Engineer: The target is KdsC, a 3-deoxy-D-manno-octulosonate 8-phosphate phosphatase from Cytophagales: MDIKLKSKLSKITTFVFDVDGVFTDATLLVGESDVQRVFNVRDGYAVQIAVKSGYRMAVISGGKQKSIATRLSGLGIQDVYLSVGTDQKLSVFQEYIAKNNLQEEEVLFIGDDIPDYLLMKNTKVLACCPADATEEVKGICDFITPNIGGKGAVRDVIELVMKAQNKWMKVF

The starting minibinder has 67 residues: QEVYYYPSDEEFDRLLARQFRELREIAERRGGRAPFLRYSAADDAYYVRVSLEGGALVVKFRLRPPQ

Folding the sequences together gives this model.
């Protein structure tokens, strides 16, 4: 691991996640009155451990379903932003960090697509993306996870930070 | 700040759809952005927010207490 990345990882107190293409594999099961998603339980364990270890977490998603908040807040994620328009993701993020009195350098952000690119480009977050993120996002990320979205990418960034801070495998 | 209580997930979905429709109409008339939703685990509450020229509207939703 290069020394620049290690230095950035040491400053992280907060994770901010996209949902589709990050917690999920960017697919939806679309019914007449319902939209369903598949979440990865190994990501779920990692989120729970990070929250128990004192990390702050938020989600910023264009997704509209209450079930997203039900699942993710059930893991301990403190703030879940839904129905966020493509052009609103950066401003919602800025309101979140102001509300919590955070510096952008304290935040690891993971996203996979163009709305996430705009946020990454215009902030000083530690920018991460899954292995199957778009080429535009991969081109500006500080770290690309070995796993794809919905298949462990979230756990990859949690382990990366917590191992760099010597906090992984300390709380169960 | 106005608080709405919902009795169930089904009622929440209907109430939310109506509120988003109303707030989107307000946003369109007053130069605002589309509404978005925030769930706060600390408050166990949903907040619907729309940014308008010169301010914002926020509507809070909570599950109705069993009383």

Where does it sit?

Analyst: Its second strand pairs backbone to backbone with the target's strand at D79 to L82. Its side chains reach helical target residues K66, A69 and S73 on one side, and V92 and E95 on the other. All structures and binding effects here are computed estimates, untested by experiment. Each design is compared with the template, the best design so far.

Engineer: Binder F36 rests against target Y81, V84 and V92, while loop residue R33 grazes target D87, Q88 and S91. Is R33D/F36L expected to bind less well than the template?

Analyst: Yes, weaker binding is predicted. L36 keeps only target V92, and D33 skims Q88. Leucine probably fills this hydrophobic patch less well than a ring, though either substitution could contribute.

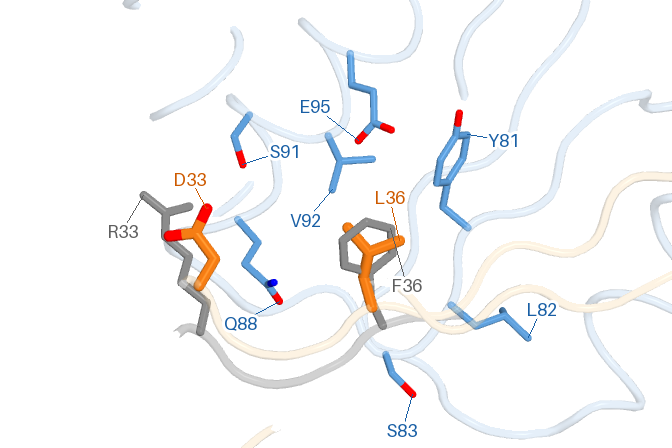
R33D/F36L near target Y81, Q88 and V92, with old side chains gray, new ones orange and target residues blue. The close-ups each come from a single predicted structure, whose polar contacts are dashed; some don't hold up in repeat predictions, and the text doesn't count them.

Engineer: Back on the starting template, F36 covers that patch and Y46, in strand 3, leans on target K66 and A69. What's the verdict on F36L/Y46F?

Analyst: Unfavorable: much weaker predicted binding, with no reliable placement of the binder. Losing both the ring at 36 and the hydroxyl at 46 may loosen both flanks of the paired strand.

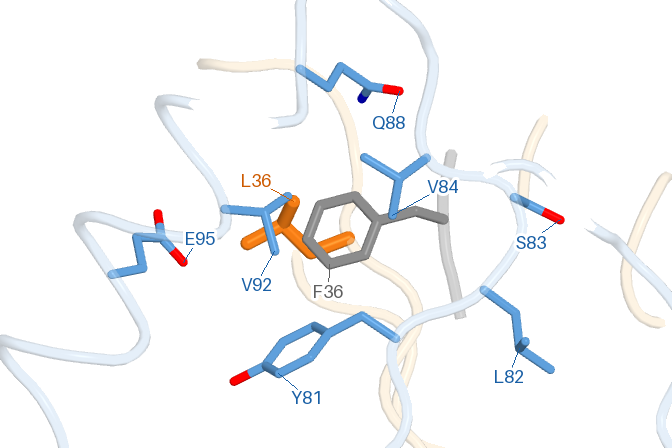
F36L among target Y81, V84 and V92.

Engineer: Next to F36, binder L37 and A41 pair with the backbone of target L82 and Q78. R38 forms a salt bridge with target D79 and touches Y81. After F36L/L37M/R38S/A41Y, is the binder predicted to attach better?

Analyst: No, it is predicted to attach far less well, and its position becomes uncertain. Shrinking residues 36 and 38 plausibly uncovers target Y81, but the four substitutions cannot be separated.

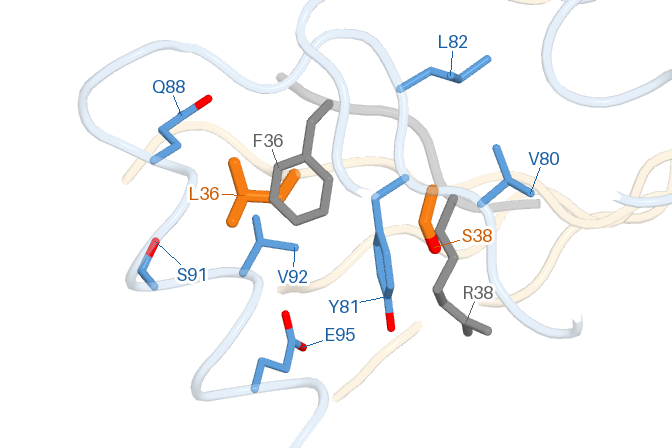
F36L and R38S beside target V80, Y81 and V92.

Engineer: L37 also lays its side chain on target L82, while Y46 meets target K66 and A69. What does L37N/Y46E do to binding?

Analyst: It greatly weakens predicted binding, so the template stays. No dependable complex emerges. Asparagine and glutamate are costly to remove from water, so they probably suit these packing positions poorly.

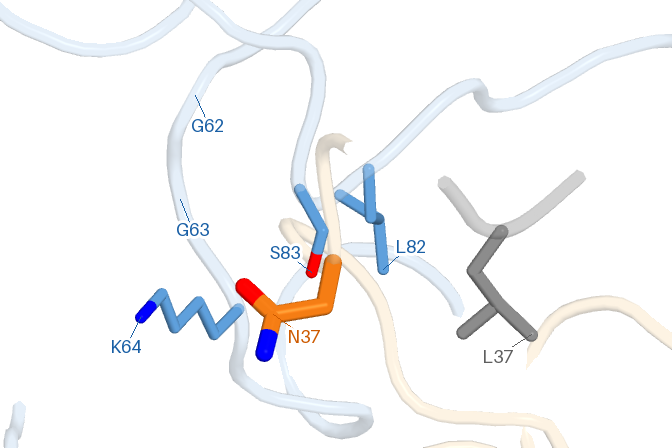
L37N, overlaid on the template's pose, near target K64, L82 and S83.

Engineer: R38 bridges to target D79 but lies near positive K99. Y39 touches target A69 and S73 and pairs with V80. A56 and K60, in strand 4, have no lasting contact. If built, would R38H/Y39F/A56P/K60E beat the template?

Analyst: Most likely, yes, by a large predicted margin, and it becomes the template. H38 hydrogen-bonds to target D79 and still touches Y81, F39 keeps the tyrosine's contacts, and P56 and E60 stay off the interface. A mostly neutral histidine may relieve repulsion from target K99, but no single substitution can be credited.

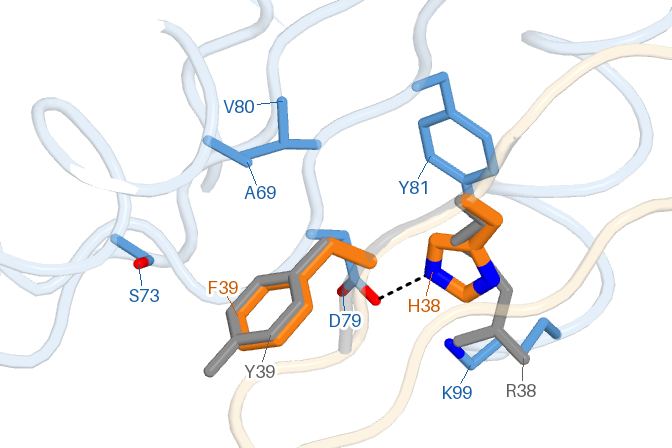
R38H and Y39F with target A69, S73, D79, Y81 and K99.

Engineer: Now R33 bonds to target D87 through a salt bridge and a hydrogen bond, and touches Q88. A34 has a backbone hydrogen bond to target Q88, Y46 meets K66 and A69, and R49 bridges to E95. Does R33E/A34P/Y46I/R49I leave binding intact?

Analyst: Yes, predicted binding is essentially untouched, and the template stays. E33 and P34 still meet target Q88, but I46 and I49 disengage. Binder F39 trades target S73 for K66 and L82, which may compensate.

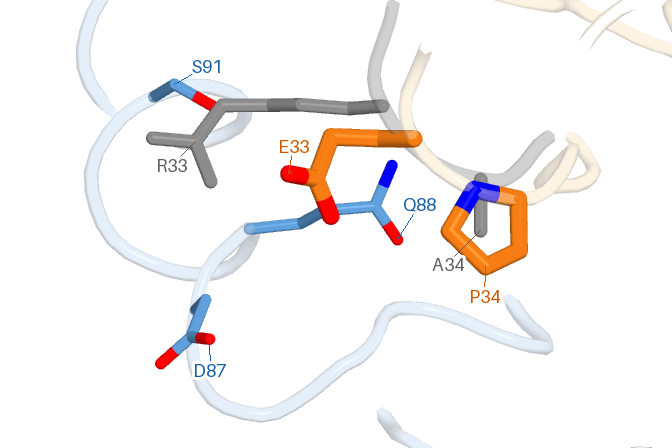
R33E and A34P beside target D87, Q88 and S91.

Engineer: Binder D9 and R49 form salt bridges with target K66 and E95, while A34 and H38 hydrogen-bond to target Q88 and D79. Is D9Y/A34H/H38N/R49K expected to bind less well?

Analyst: Yes, much weaker binding is predicted. N38 touches target Y81 but loses D79. At target K66, Y9 only packs, binder D13 takes over the salt bridge, and Y46 loses contact. H34 and K49 preserve the earlier bonds, so suspicion falls on positions 9 and 38.

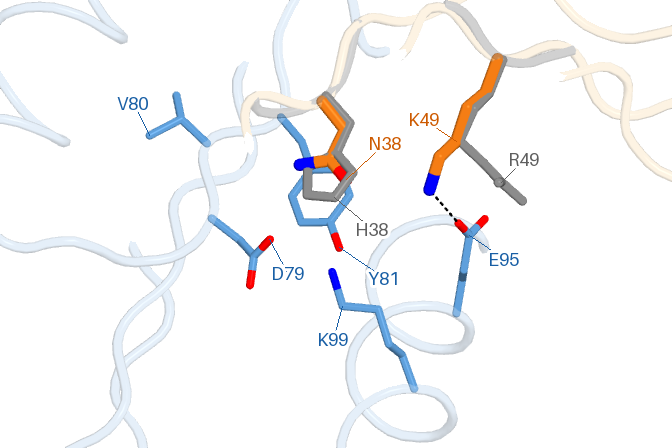
H38N and R49K with target D79, Y81 and E95.

Engineer: Take just the loop, where R33 holds target D87 and both it and A34 meet Q88. What's the verdict on R33E/A34P?

Analyst: Indifferent: no real change in predicted binding. E33 hydrogen-bonds to target S91 instead, and P34 keeps the backbone bond to Q88. The salt bridge to D87 appears dispensable.

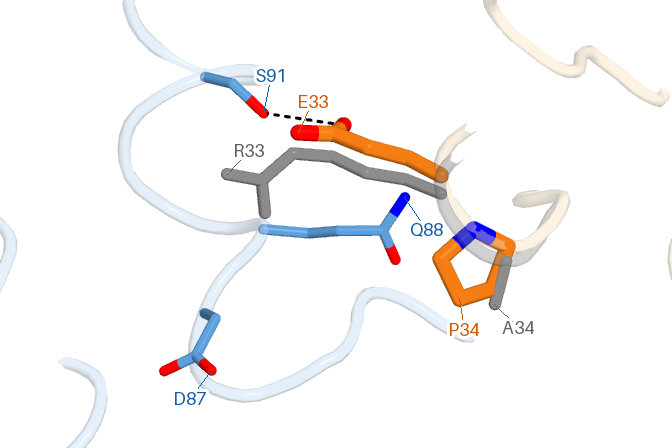
R33E/A34P near target D87, Q88 and S91.

Engineer: A34 bonds to target Q88, and S51, in strand 3, has no regular partner. Is the binder expected to attach better after A34P/S51N?

Analyst: No, it is modeled to attach about as before, so neither is kept. P34 retains its bond and N51 gains one to target E95. A surface hydrogen bond may gain little because it replaces bonds to water.

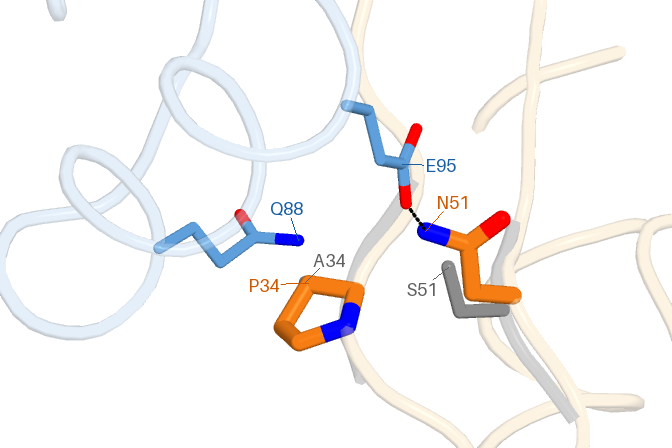
A34P/S51N with target Q88 and E95.

Engineer: F12, in helix 1, touches target K66. F36 covers the target's Y81 patch, L37 its L82, and F39 its A69 and S73. What does F12Q/F36L/L37D/F39R do?

Analyst: It sharply weakens predicted binding and leaves no trustworthy bound arrangement. Removing three rings while putting charges on the pairing strand probably dismantles the hydrophobic center of the interface.

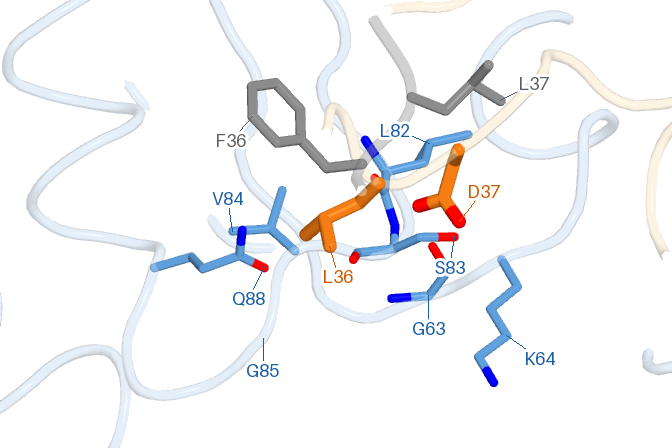
F36L and L37D, overlaid on the template's pose, near target K64, L82 and V84.

Engineer: Neither P7, in a loop, nor L16, in helix 1, consistently touches the target. Assuming P7A/L16A were built, would it beat the template?

Analyst: Most likely, yes. Predicted binding improves, and this becomes the template. Neither alanine engages the target, but binder Y6 now reaches target K66, while F39 leaves A69. The binder may settle differently, though the contacts do not establish the cause.

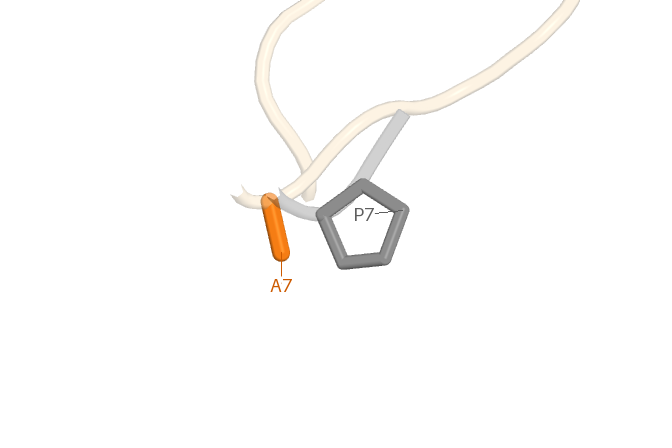
P7A, with no target residue close enough to draw.

Engineer: Here R33 hydrogen-bonds to target S91 and the D87 backbone and touches Q88. D13, in helix 1, has no stable partner. Does D13E/R33E leave binding intact?

Analyst: Yes, it is essentially unchanged in the predictions. E13 only brushes target K66, and E33 keeps the S91 bond. The loop again seems tolerant of reversed charge.

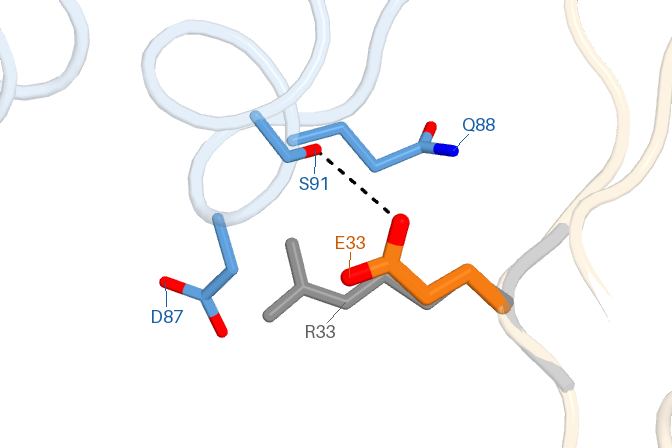
R33E beside target D87, Q88 and S91.

Engineer: Starting from those same R33 contacts and A34's bond to target Q88, is R33K/A34E predicted to bind less well than the template?

Analyst: No, comparable binding is expected. K33 retains only packing against target Q88, and E34 keeps the bond. Because that bond uses the backbone, the side chain probably matters little.

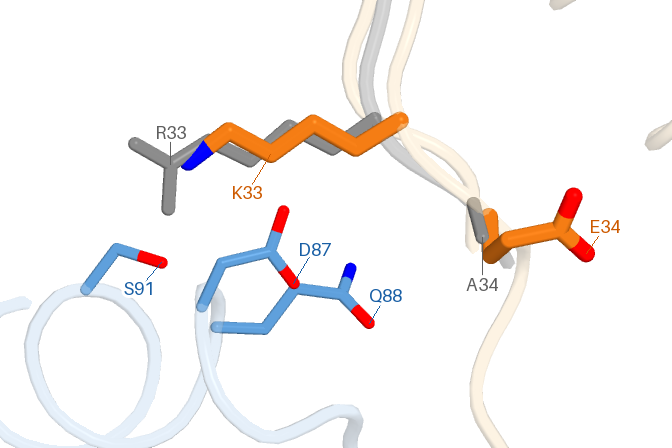
R33K/A34E near target D87, Q88 and S91.

Engineer: A34 has that bond, whereas V50, in strand 3, makes no persistent contact. What's the verdict on A34P/V50A?

Analyst: Indifferent: predicted binding holds steady, and the template stands. P34 still bonds to target Q88 and A50 stays clear, so the fold apparently tolerates the smaller residue.

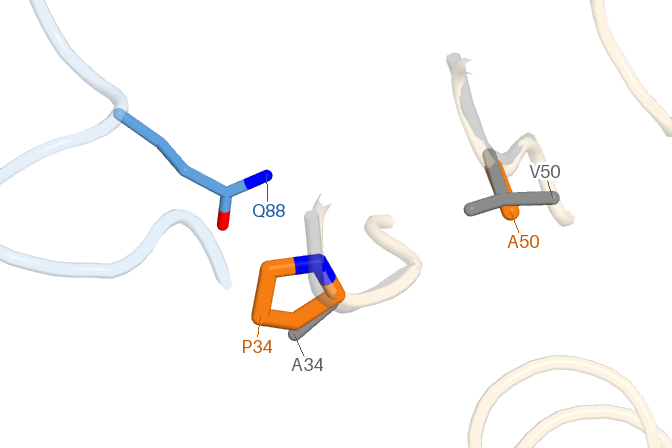
A34P/V50A with target Q88.

Engineer: Binder Y6 and F12 both lie against target K66. Is Y6L/F12A expected to attach better?

Analyst: No, it is predicted to attach far less well. Neither new residue holds target K66, and binder D9 loses its salt bridge there. D13 picks that up and F39 regains target A69, evidently without making up the loss. The rings probably shelter the lysine's hydrocarbon stem.

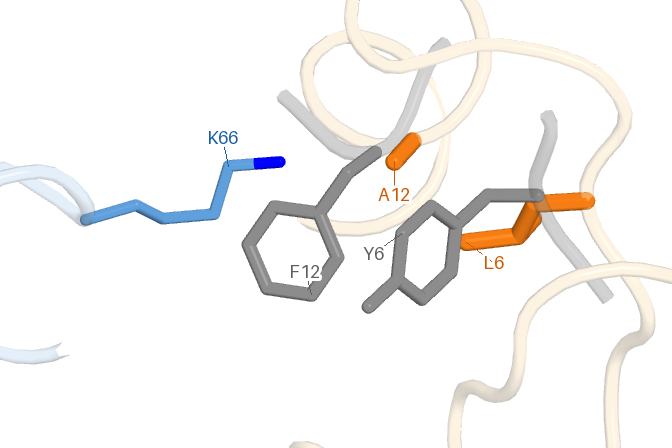
Y6L/F12A around target K66.

Engineer: F36 sits on target Y81, V84 and V92, and Y46 on target K66 and A69. What does F36Q/Y46R do to binding?

Analyst: It weakens predicted binding severely, with no convincing docked position. Glutamine is probably too polar for the patch, and arginine may repel target K66.

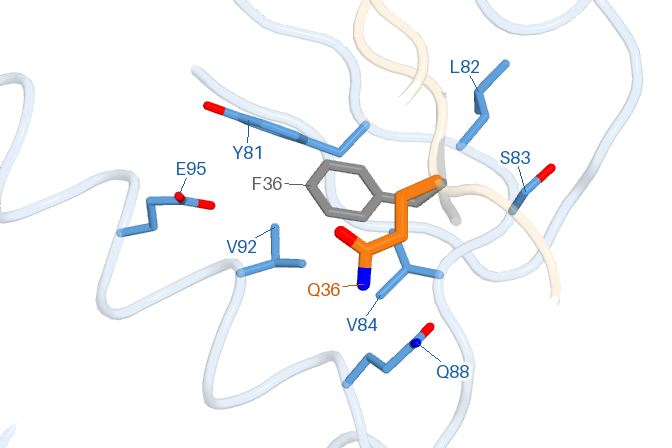
F36Q among target Y81, V84 and V92.

Engineer: R33 meets target D87, Q88 and S91, F36 fills its patch, L37 lies on target L82, and S40 grazes target Q78 and D79. If built, would R33S/F36Y/L37F/S40D beat the template?

Analyst: Probably not; it is predicted to fall short. Y36 and F37 keep the old contacts, and Y36 adds a hydrogen bond to target E95. However, S33 only skims target Q88, and binder Y6 leaves K66. D40 bridges to target K99 but sits near negative D79. That repulsion and the lost contacts may outweigh the gains.

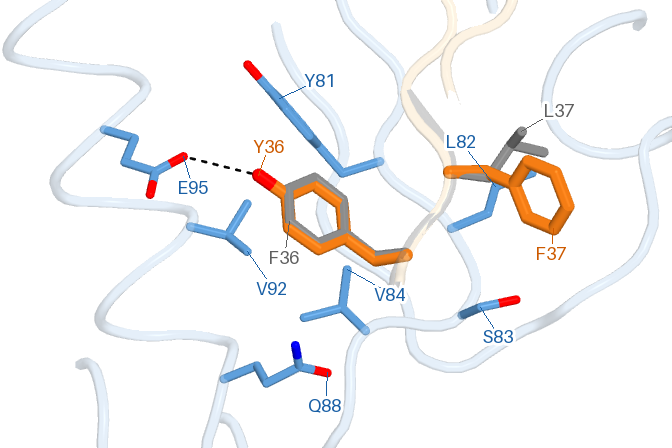
F36Y and L37F with target Y81, L82, V92 and E95.

Engineer: L37 pairs with and touches target L82, while F39 pairs with target V80 and touches S73. Does L37R/F39Y leave binding intact?

Analyst: No, it badly impairs predicted binding. Those contacts survive, and R37 even bonds to the backbone of target K64, but binder Y6 and R33 lose their packing on K66 and Q88. The contacts hardly explain so large a drop. Partly burying a charge or a hydroxyl may be the cost.

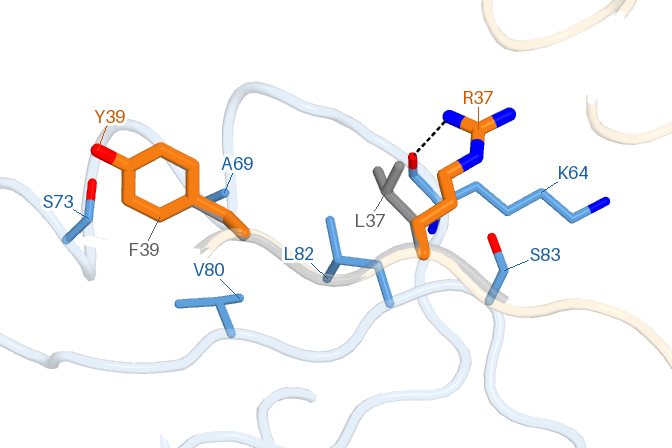
L37R/F39Y with target K64, S73, V80 and L82.

Engineer: F20, in helix 1, rests on target S83, and A34 bonds to target Q88. Is F20M/A34P predicted to bind less well?

Analyst: No, comparable binding is expected, and the template stays. M20 only brushes target S83, while P34 keeps its bond and adds packing against Q88. Either the S83 contact is minor or proline offsets its loss.

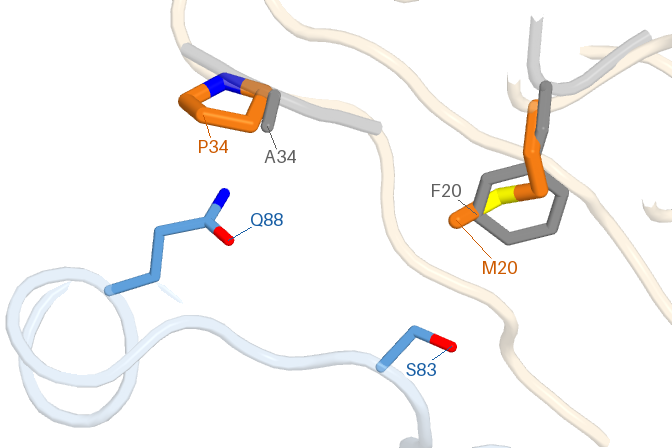
F20M/A34P beside target S83 and Q88.

Engineer: Which design is best overall?

Analyst: The one carrying P7A/L16A/R38H/Y39F/A56P/K60E, with a confidently modeled interface and far better predicted binding than the start: QEVYYYASDEEFDRLAARQFRELREIAERRGGRAPFLHFSAADDAYYVRVSLEGGPLVVEFRLRPPQ

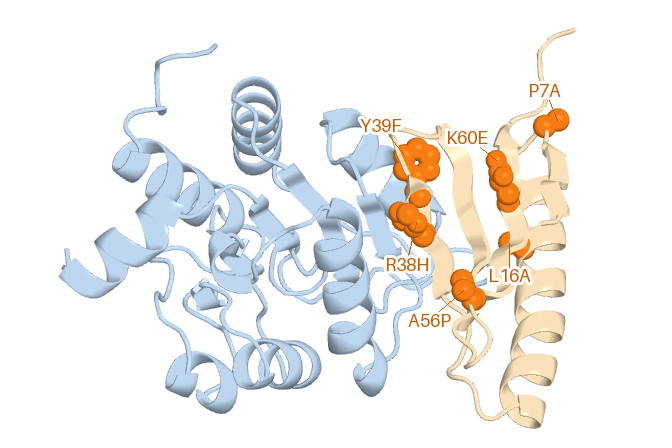
The final complex, with the target pale blue, the binder pale orange and side chains that differ from the start as orange spheres.

Engineer: What does this target want from a binder?

Analyst: The predictions favor a strand that pairs with the backbone of target Q78, V80 and L82, supported by hydrophobic side chains. Substitutions come in groups, so individual preferences are inferred. They point to phenylalanine at binder position 36 for target Y81, V84 and V92, leucine at 37 for L82, histidine at 38 for D79 and Y81, and phenylalanine at 39 near S73. Around target K66, they favor binder rings at 6 and 12 with an acid at 9.

Binder positions 33 and 34 tolerate variety, and the contacts at 46 and 49 can be given up in at least one combination. The predictions disfavor designs that remove the ring at 36, put polar or charged residues at 37, place charges at 39 or 46, or strip the rings from around target K66. An added hydrogen bond or salt bridge is no assurance of better predicted binding.